# Notebook: side-chain swaps in a minibinder against an HMA domain

An exposed methionine, set between two cysteines, is the landmark of this site. It belongs to the target, an HMA domain-containing protein from Bacteroidales, and the Cys-X-X-Cys motif around it is the classic metal-binding feature of the HMA family. The binder is a 92-residue minibinder that lays a sheet of strands and several loops against this motif and the helix that follows it.

Target sequence: METMTFKTNAKCMGCLAKIEEILQDKMNREEWNLDLSDSNRPQTVTSDKLAAGEIVELISKAGFKIEQMK

Starting binder sequence: SYSEREAERIFRRAIKIAKKESDVREIIENSEIVGREFDEEHLNFAFEVRHPKKGRFALVLDLTGEPGLYKFMVVPLDRKNKFFRVFYINLN

The predicted pose of the binder on its target:
Amino acid sequence: METMTFKTNAKCMGCLAKIEEILQDKMNREEWNLDLSDSNRPQTVTSDKLAAGEIVELISKAGFKIEQMK
Amino acid sequence: SYSEREAERIFRRAIKIAKKESDVREIIENSEIVGREFDEEHLNFAFEVRHPKKGRFALVLDLTGEPGLYKFMVVPLDRKNKFFRVFYINLN
């Protein structure tokens, strides 16, 4: 099980809602988080169901900027 | 694009349709509005609400579709809450 961290331009609760909709049929809600209180707005995924590239593809298709952090 | 006033007007039409589901209606009618948000970059309009028993929700209108074709979402803000609903709404 690996924790992947991404930087996004998802900055609001409406953005959180769209990400939740995208991920709801891909993984459990406990497997990801978006911290809106952090100025970098990190999104974390702790799962072995999707690779980082697949997460980037899904979130990018929704119109968000996203890149994996190391 | 949409002004905030236009977005709120569309939101109020969408919420009437979403309230046809009784669980959604109960959340909307029994919650306190504690914030509002219009995101011009991502084209969404939202209210944050707090239900006395069920916790916090975002009521979100997604304006990125074709005019008249909208997505309305009821979204738990507490990660333990699994109540999530999506409505695809045609106002044409």
């Amino acid at each position: 099980m690996e924790t992947m961290t991404f930087k996004t331009n998802a900055k609001c609760m409406g953005c959180l809602a769209k990400i939740e909709e995208i991920l709801q049929d891909k993984m459990n809600r406990e497997e990801w988080n978006l911290d809106l209180s952090d100025s970098n707005r990190p999104q974390t995924v702790t799962s072995d169901k999707l690779a980082a590239g697949e997460i980037v593809e899904l979130i990018s298709k929704a119109g968000f900027k996203i890149e994996q952090m190391k | 694009s949409y002004s905030e006033r236009e977005a709120e007007r569309i939101f109020r039409r969408a919420i009437k349709i979403a309230k046809k589901e009784s669980d959604v209606r109960e959340i909307i009618e029994n919650s306190e509005i504690v914030g509002r948000e219009f995101d011009e970059e991502h084209l969404n309009f939202a209210f944050e609400v707090r239900h006395p028993k069920k916790g916090r929700f975002a009521l979100v209108l997604d304006l990125t579709g074709e005019p008249g074709l909208y997505k309305f979402m009821v979204v738990p803000l507490d990660r333990k809450n699994k109540f999530f609903r999506v409505f695809y709404i045609n106002l044409n």

All structures and binding effects here were computed by a model scoring the interface; nothing was measured.

In the starting model, the binder's Glu37, Asn44, Glu48, Ala58 and Val60 surrounded the target's Met13-Gly14 stretch. The binder's Lys71, Met73 and Phe84 lay along the target helix near Glu21, while its Arg79 and Lys82 reached the target's Arg29-Asn33 segment. Each step below tried its swaps on the incumbent, the best design so far.

## Step 1: Ala46→Val

Relative to the incumbent, Ala46→Val was predicted to make the binder an equivalent binder of the target. Residue 46 is on strand 2, where alanine only grazed the target's Met13. The larger valine made fuller contact with it, but the binder's Ala58 lost its own contact with that methionine, so the gain may simply have been offset. The incumbent stayed.

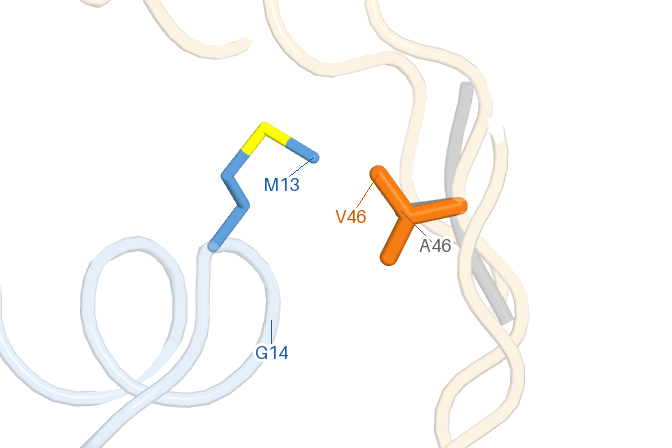
Ala46→Val on the binder, old side chain gray and new one orange, beside the target's Met13 and Gly14 in blue. Only one of the repeated predictions is pictured each time, with dashes for its possible hydrogen bonds; a bond that most other predictions lack is treated as absent in the text.

## Step 2: Thr64→Gly

The Thr64→Gly variant was predicted to engage the target as strongly as the incumbent did. Thr64, in a binder loop, had only a marginal contact with the target's Lys18, and glycine, with no side chain, had none. Little seems to have been at stake here. The incumbent stayed.

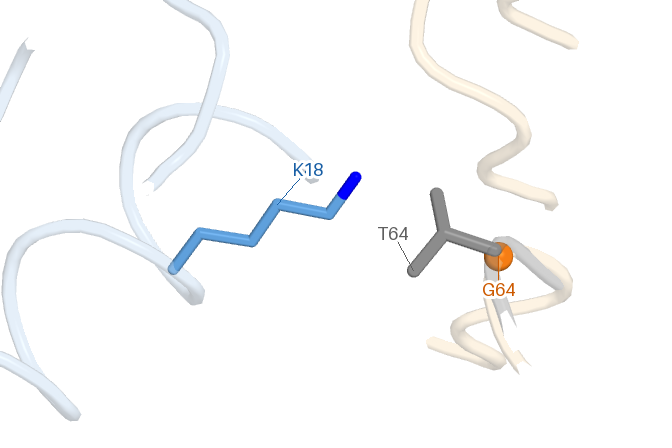
Thr64→Gly on the binder, near the target's Lys18.

## Step 3: Asp62→Tyr / Tyr88→Ala

Asp62→Tyr / Tyr88→Ala: probably indistinguishable from the incumbent, by prediction. On strand 3, Asp62 had formed a salt bridge with the target's Lys18. Tyr62 gave that up, but its side chain hydrogen-bonded to the backbone of the target's Gly14 and Lys18. On strand 5, Ala88 lost the hydrogen bond Tyr88 had made to the target's Glu21. Gains and losses may have balanced, though the pair cannot be split. The incumbent stayed.

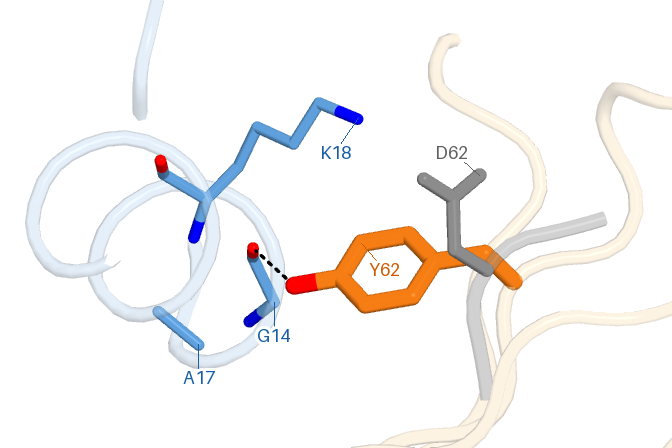
Asp62→Tyr on the binder, with the target's Gly14, Ala17 and Lys18.

## Step 4: Met73→Tyr

Carrying Met73→Tyr, the complex was predicted to be more stable than the incumbent's. Residue 73 is on strand 4, facing the target helix. Methionine had rested against the target's Ala17 and Glu21; tyrosine kept both contacts and added a hydrogen bond to Glu21. A side chain that is both aromatic and polar plausibly suits this spot, where a small nonpolar residue sits beside an acid. Tyr73 was carried forward in the new incumbent.

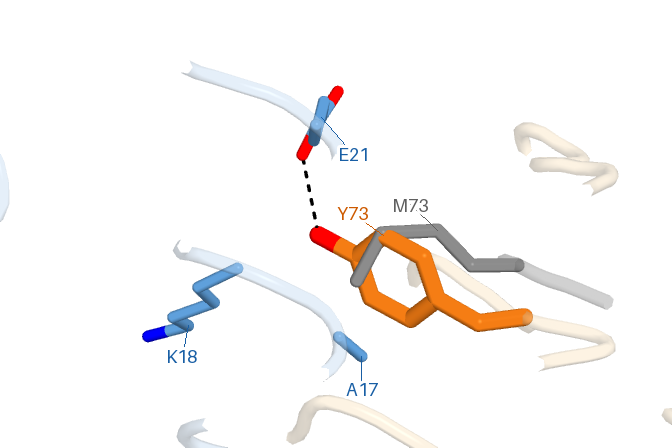
Met73→Tyr on the binder, with the target's Ala17, Lys18 and Glu21.

## Step 5: Arg12→Glu / Val75→Leu

Relative to the incumbent, Arg12→Glu / Val75→Leu was predicted to make a better binder of the target. Residue 12, on helix 1, touched no target residue before or after. On strand 4, Val75 had covered the target's Leu16 and Ala17; the longer Leu75 kept both and reached Glu20 as well. That added nonpolar contact may have helped, but Arg12→Glu came along with it, so the credit stays shared. Both swaps were carried forward.

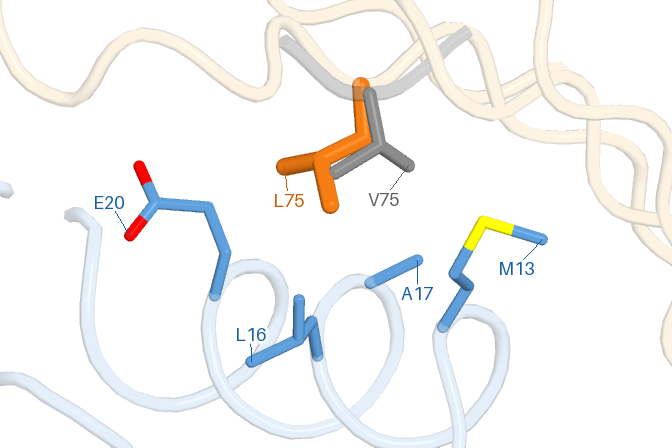
Val75→Leu on the binder, with the target's Met13, Leu16, Ala17 and Glu20.

## Step 6: Lys53→Asn

The Lys53→Asn variant was predicted to engage the target as strongly as the incumbent did. Residue 53 is in a binder loop away from the interface, and neither lysine nor asparagine contacted the target. A neutral result fits that position. The incumbent stayed.

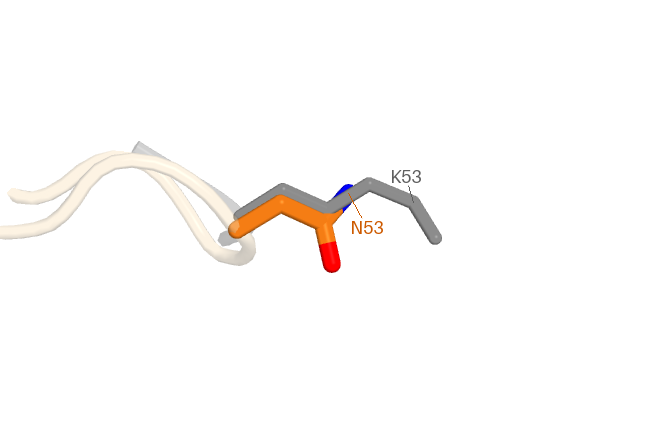
Lys53→Asn on the binder, with no target residue close enough to be drawn.

## Step 7: Phe47→Tyr

Phe47→Tyr: probably looser than the incumbent, by prediction. Residue 47, on strand 2, had only a fringe contact with the target's Met13, and tyrosine left that unchanged. Elsewhere, the binder's Arg79 gained hydrogen bonds to the target's Arg29 backbone and to Asn33, while contacts from the binder's His42, Lys71 and Lys80 were lost. This mixed picture does not explain the result. The incumbent stayed.

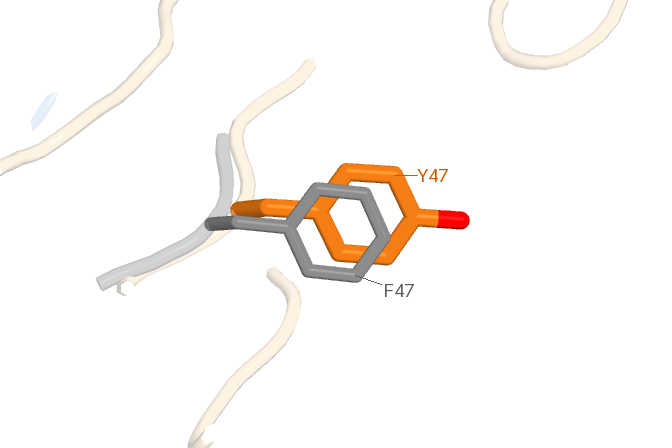
Phe47→Tyr on the binder, with no target residue close enough to be drawn.

## Step 8: Phe84→Tyr

Carrying Phe84→Tyr, the complex was predicted to be far less stable than the incumbent's. Phe84, in a loop, had spread across the target's Glu20, Glu21 and Gln24. Tyr84 kept only the contact with Glu20. Although the swap adds just one hydroxyl, the loss of that broad coverage is the likeliest reason for the drop. The incumbent stayed.

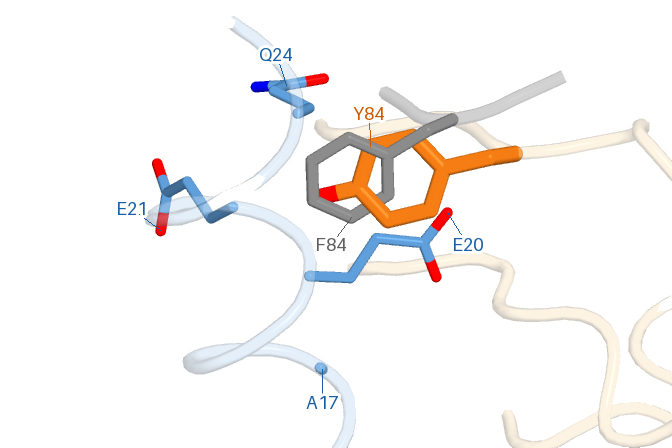
Phe84→Tyr on the binder, with the target's Ala17, Glu20, Glu21 and Gln24.

## Step 9: Glu37→Thr / Val86→Leu

Relative to the incumbent, Glu37→Thr / Val86→Leu was predicted to make a poorer binder of the target. On strand 1, Glu37 had touched the target's Cys12 and Met13, its side chain hydrogen-bonding to the Met13 backbone. The shorter Thr37 kept only a faint contact with Met13. On strand 5, Leu86 held the target's Glu21 much as valine had. The losses at 37 are a plausible cause, though not an isolated one. The incumbent stayed.

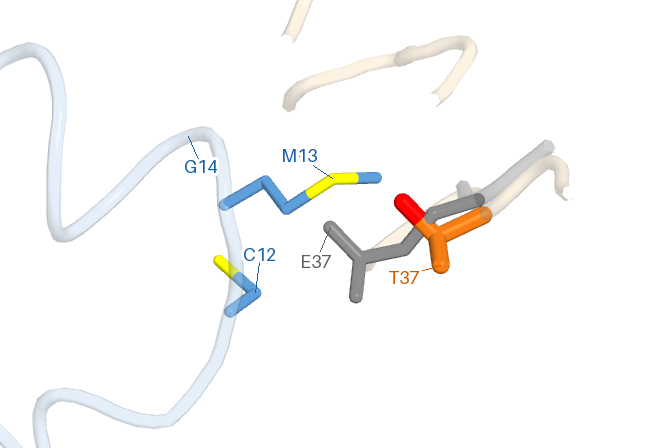
Glu37→Thr on the binder, with the target's Cys12, Met13 and Gly14.

## Step 10: Glu41→Asp

The Glu41→Asp variant was predicted to engage the target as strongly as the incumbent did. Glu41, in a loop, formed a salt bridge with the target's Lys11. The shorter Asp41 kept it and also lay against the lysine. Retaining the negative charge may be what mattered. The incumbent stayed.

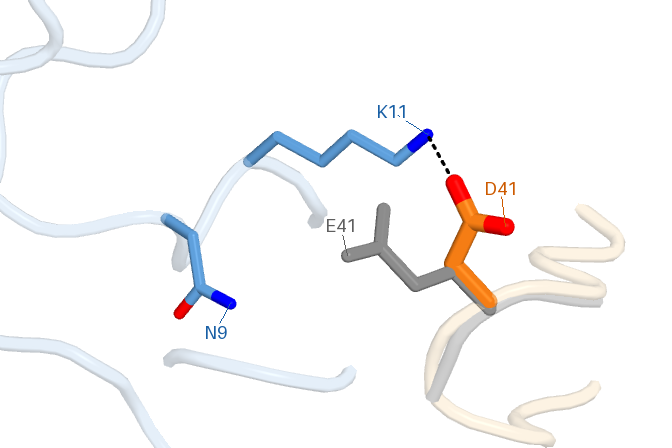
Glu41→Asp on the binder, with the target's Asn9 and Lys11.

## Step 11: His42→Phe / Phe47→Tyr

His42→Phe / Phe47→Tyr: probably indistinguishable from the incumbent, by prediction. In its loop, His42 had touched the target's Lys11, Cys15 and Phe64 and hydrogen-bonded to the Asn9 backbone. Phe42 lost that bond but spread over the target's Asn9, Lys11, Cys12, Cys15 and Phe64. Tyr47 still only skirted Met13. Since Phe47→Tyr alone was predicted to be worse, Phe42 may have compensated for it. The incumbent stayed.

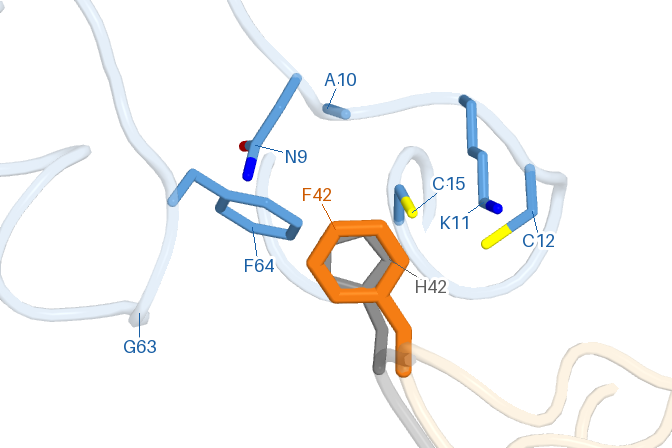
His42→Phe on the binder, with the target's Asn9, Ala10, Lys11, Cys12, Cys15, Gly63 and Phe64.

## Step 12: Glu41→Leu / Asn44→Trp / Glu48→Arg

Carrying Glu41→Leu / Asn44→Trp / Glu48→Arg, the complex was predicted to be far less stable than the incumbent's. Leu41 lost the salt bridge to the target's Lys11. On strand 2, Trp44 covered the target's Cys12, Met13 and Gly14 but lost asparagine's hydrogen bond to Lys18, while Arg48 stayed against Met13. The binder's Glu37 lost its contacts with Cys12 and Met13, perhaps crowded out by the bulky tryptophan. The three swaps cannot be separated. The incumbent stayed.

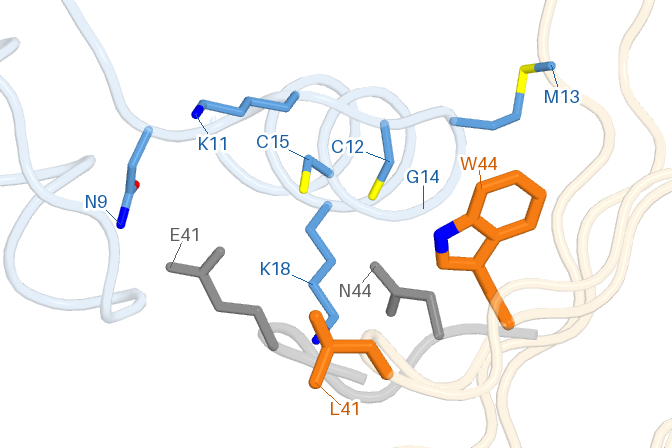
Glu41→Leu and Asn44→Trp on the binder, with target residues including Asn9, Lys11, Cys12, Met13, Gly14 and Lys18.

## Step 13: Asp62→Phe / Arg79→Gln / Lys82→Leu

Relative to the incumbent, Asp62→Phe / Arg79→Gln / Lys82→Leu was predicted to make a far poorer binder of the target. Phe62 touched the target's Gly14 and Lys18 but lost the salt bridge to Lys18. In the loop after strand 4, Gln79 kept Asn33 but lost Arg29, Glu30 and the hydrogen bonds to the backbone of Glu30 and Trp32. Leu82 lost its salt bridge with Glu30. Losing so many polar links at once probably hurt, whatever each one's share. The incumbent stayed.

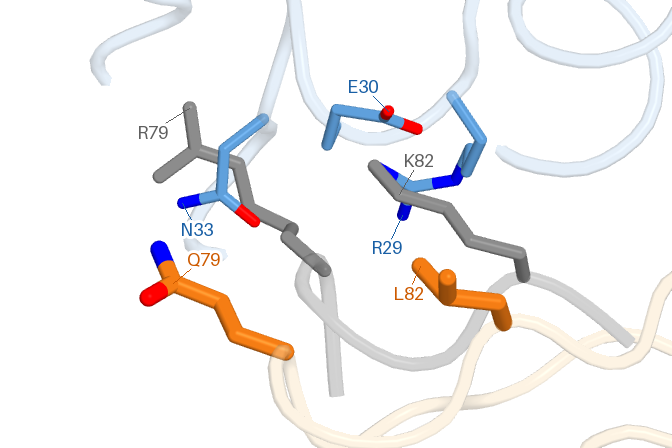
Arg79→Gln and Lys82→Leu, the old binder laid onto the new pose, with the target's Arg29, Glu30 and Asn33.

## Step 14: His42→Phe / Val86→Leu / Asn92→Gln

The His42→Phe / Val86→Leu / Asn92→Gln variant was predicted to engage the target more strongly than the incumbent did. Phe42 again covered the target's Asn9, Lys11, Cys12, Cys15 and Phe64. Leu86 kept valine's contact with Glu21, and residue 92 touched nothing in either form. The wider aromatic contact at 42 is a plausible contributor, but the trio shares the credit. All three swaps were carried forward.

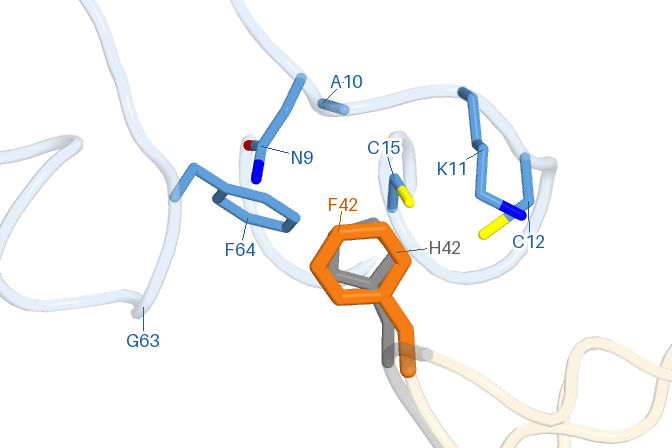
His42→Phe on the binder, with the target's Asn9, Ala10, Lys11, Cys12, Cys15, Gly63 and Phe64.

## Step 15: Tyr73→Arg

Tyr73→Arg: probably looser than the incumbent, by prediction. Arg73 formed a salt bridge with the target's Glu21 and kept Ala17, but it also lay against Lys18. Placing one positive charge beside another, with the aromatic ring gone, may have outweighed the new salt bridge. The incumbent stayed.

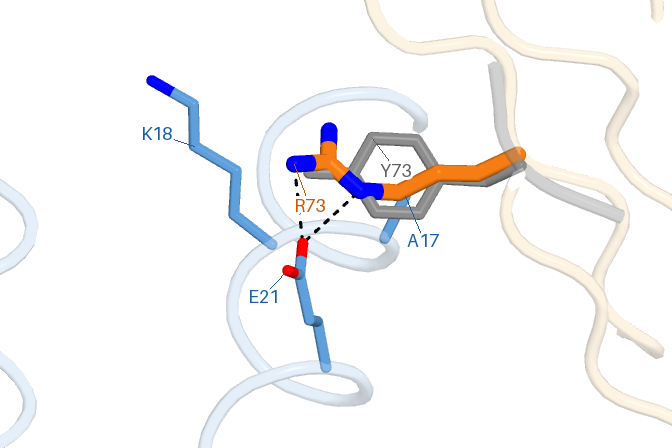
Tyr73→Arg on the binder, with the target's Ala17, Lys18 and Glu21.

## Step 16: Phe84→Leu

Carrying Phe84→Leu, the complex was predicted to be less stable than the incumbent's. Leu84 is nonpolar like phenylalanine but smaller, and it held only the target's Glu20, losing Glu21 and Gln24. Tyr84 had shown the same shrinkage, which again suggests that breadth of contact matters here. The incumbent stayed.

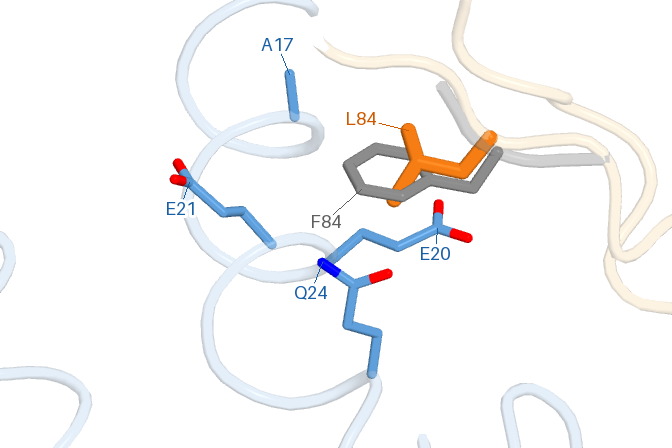
Phe84→Leu on the binder, with the target's Ala17, Glu20, Glu21 and Gln24.

## Step 17: Asn44→Asp

Relative to the incumbent, Asn44→Asp was predicted to make a poorer binder of the target. Asp44 has nearly asparagine's size but carries a negative charge. It kept the contact with the target's Gly14, and the binder's Phe42 and Asp62 even gained contacts with Lys18. The contacts therefore leave the drop unexplained. The incumbent stayed.

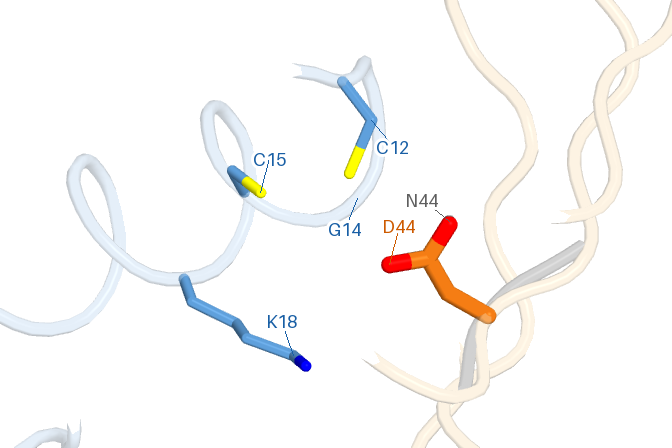
Asn44→Asp on the binder, with the target's Cys12, Gly14, Cys15 and Lys18.

## Step 18: Glu37→Tyr / Asp39→Glu / Arg79→Tyr

The Glu37→Tyr / Asp39→Glu / Arg79→Tyr variant was predicted to engage the target far less strongly than the incumbent did. Tyr37 kept Met13 but lost Cys12 and the hydrogen bond to the Met13 backbone. Glu39 preserved aspartate's salt bridge with Lys11. Tyr79 still touched Arg29 and Glu30 but lost Asn33 and the hydrogen bonds to the backbone of Glu30 and Trp32. The lost hydrogen bonds at 37 and 79 are likely contributors, not separable ones. The incumbent stayed.

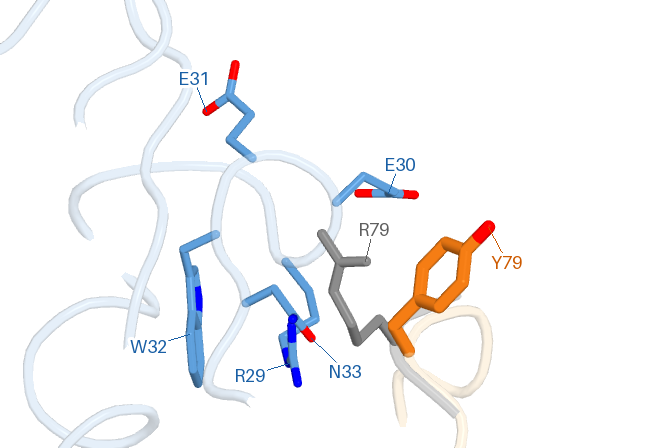
Arg79→Tyr on the binder, with the target's Arg29, Glu30, Glu31, Trp32 and Asn33.

## The final design

The incumbent from step 14 finished as the best design, predicted to be far better than the start. It carries Arg12→Glu, His42→Phe, Met73→Tyr, Val75→Leu, Val86→Leu and Asn92→Gln. The model is confident of its interface, but whether it truly binds is unknown.

Final binder sequence: SYSEREAERIFERAIKIAKKESDVREIIENSEIVGREFDEEFLNFAFEVRHPKKGRFALVLDLTGEPGLYKFYVLPLDRKNKFFRLFYINLQ

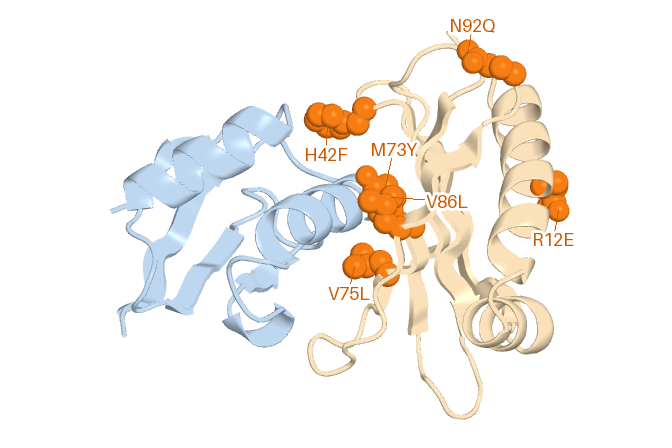
The whole final complex, target pale blue and binder pale orange, with the side chains that differ from the start as orange spheres.

## What this target wants from a binder

Along the target helix, the predictions favor tyrosine at binder position 73, over both methionine and arginine, and phenylalanine at 84, where tyrosine and leucine each lost coverage of Glu21 and Gln24. Leucine at 75 looks favorable over Leu16, Ala17 and Glu20, though it was tried only alongside another swap.

Around the cysteine motif, they favor asparagine at 44 over aspartate and, less certainly, a broad aromatic at 42. An acid at 41 suits the target's Lys11, and aspartate served as well as glutamate. Glu37 appears worth keeping for its hydrogen bond to the Met13 backbone, although both of its replacements came with other swaps.

At the far end, the predictions favor keeping Arg79, for its backbone hydrogen bonds, and Lys82, for its salt bridge with the target's Glu30, again on combined evidence. What to avoid is trading several of these polar links for nonpolar bulk at once, or setting a positive charge at 73 beside Lys18. Positions 46, 53 and 64 tolerated their single swaps and seem to offer little leverage.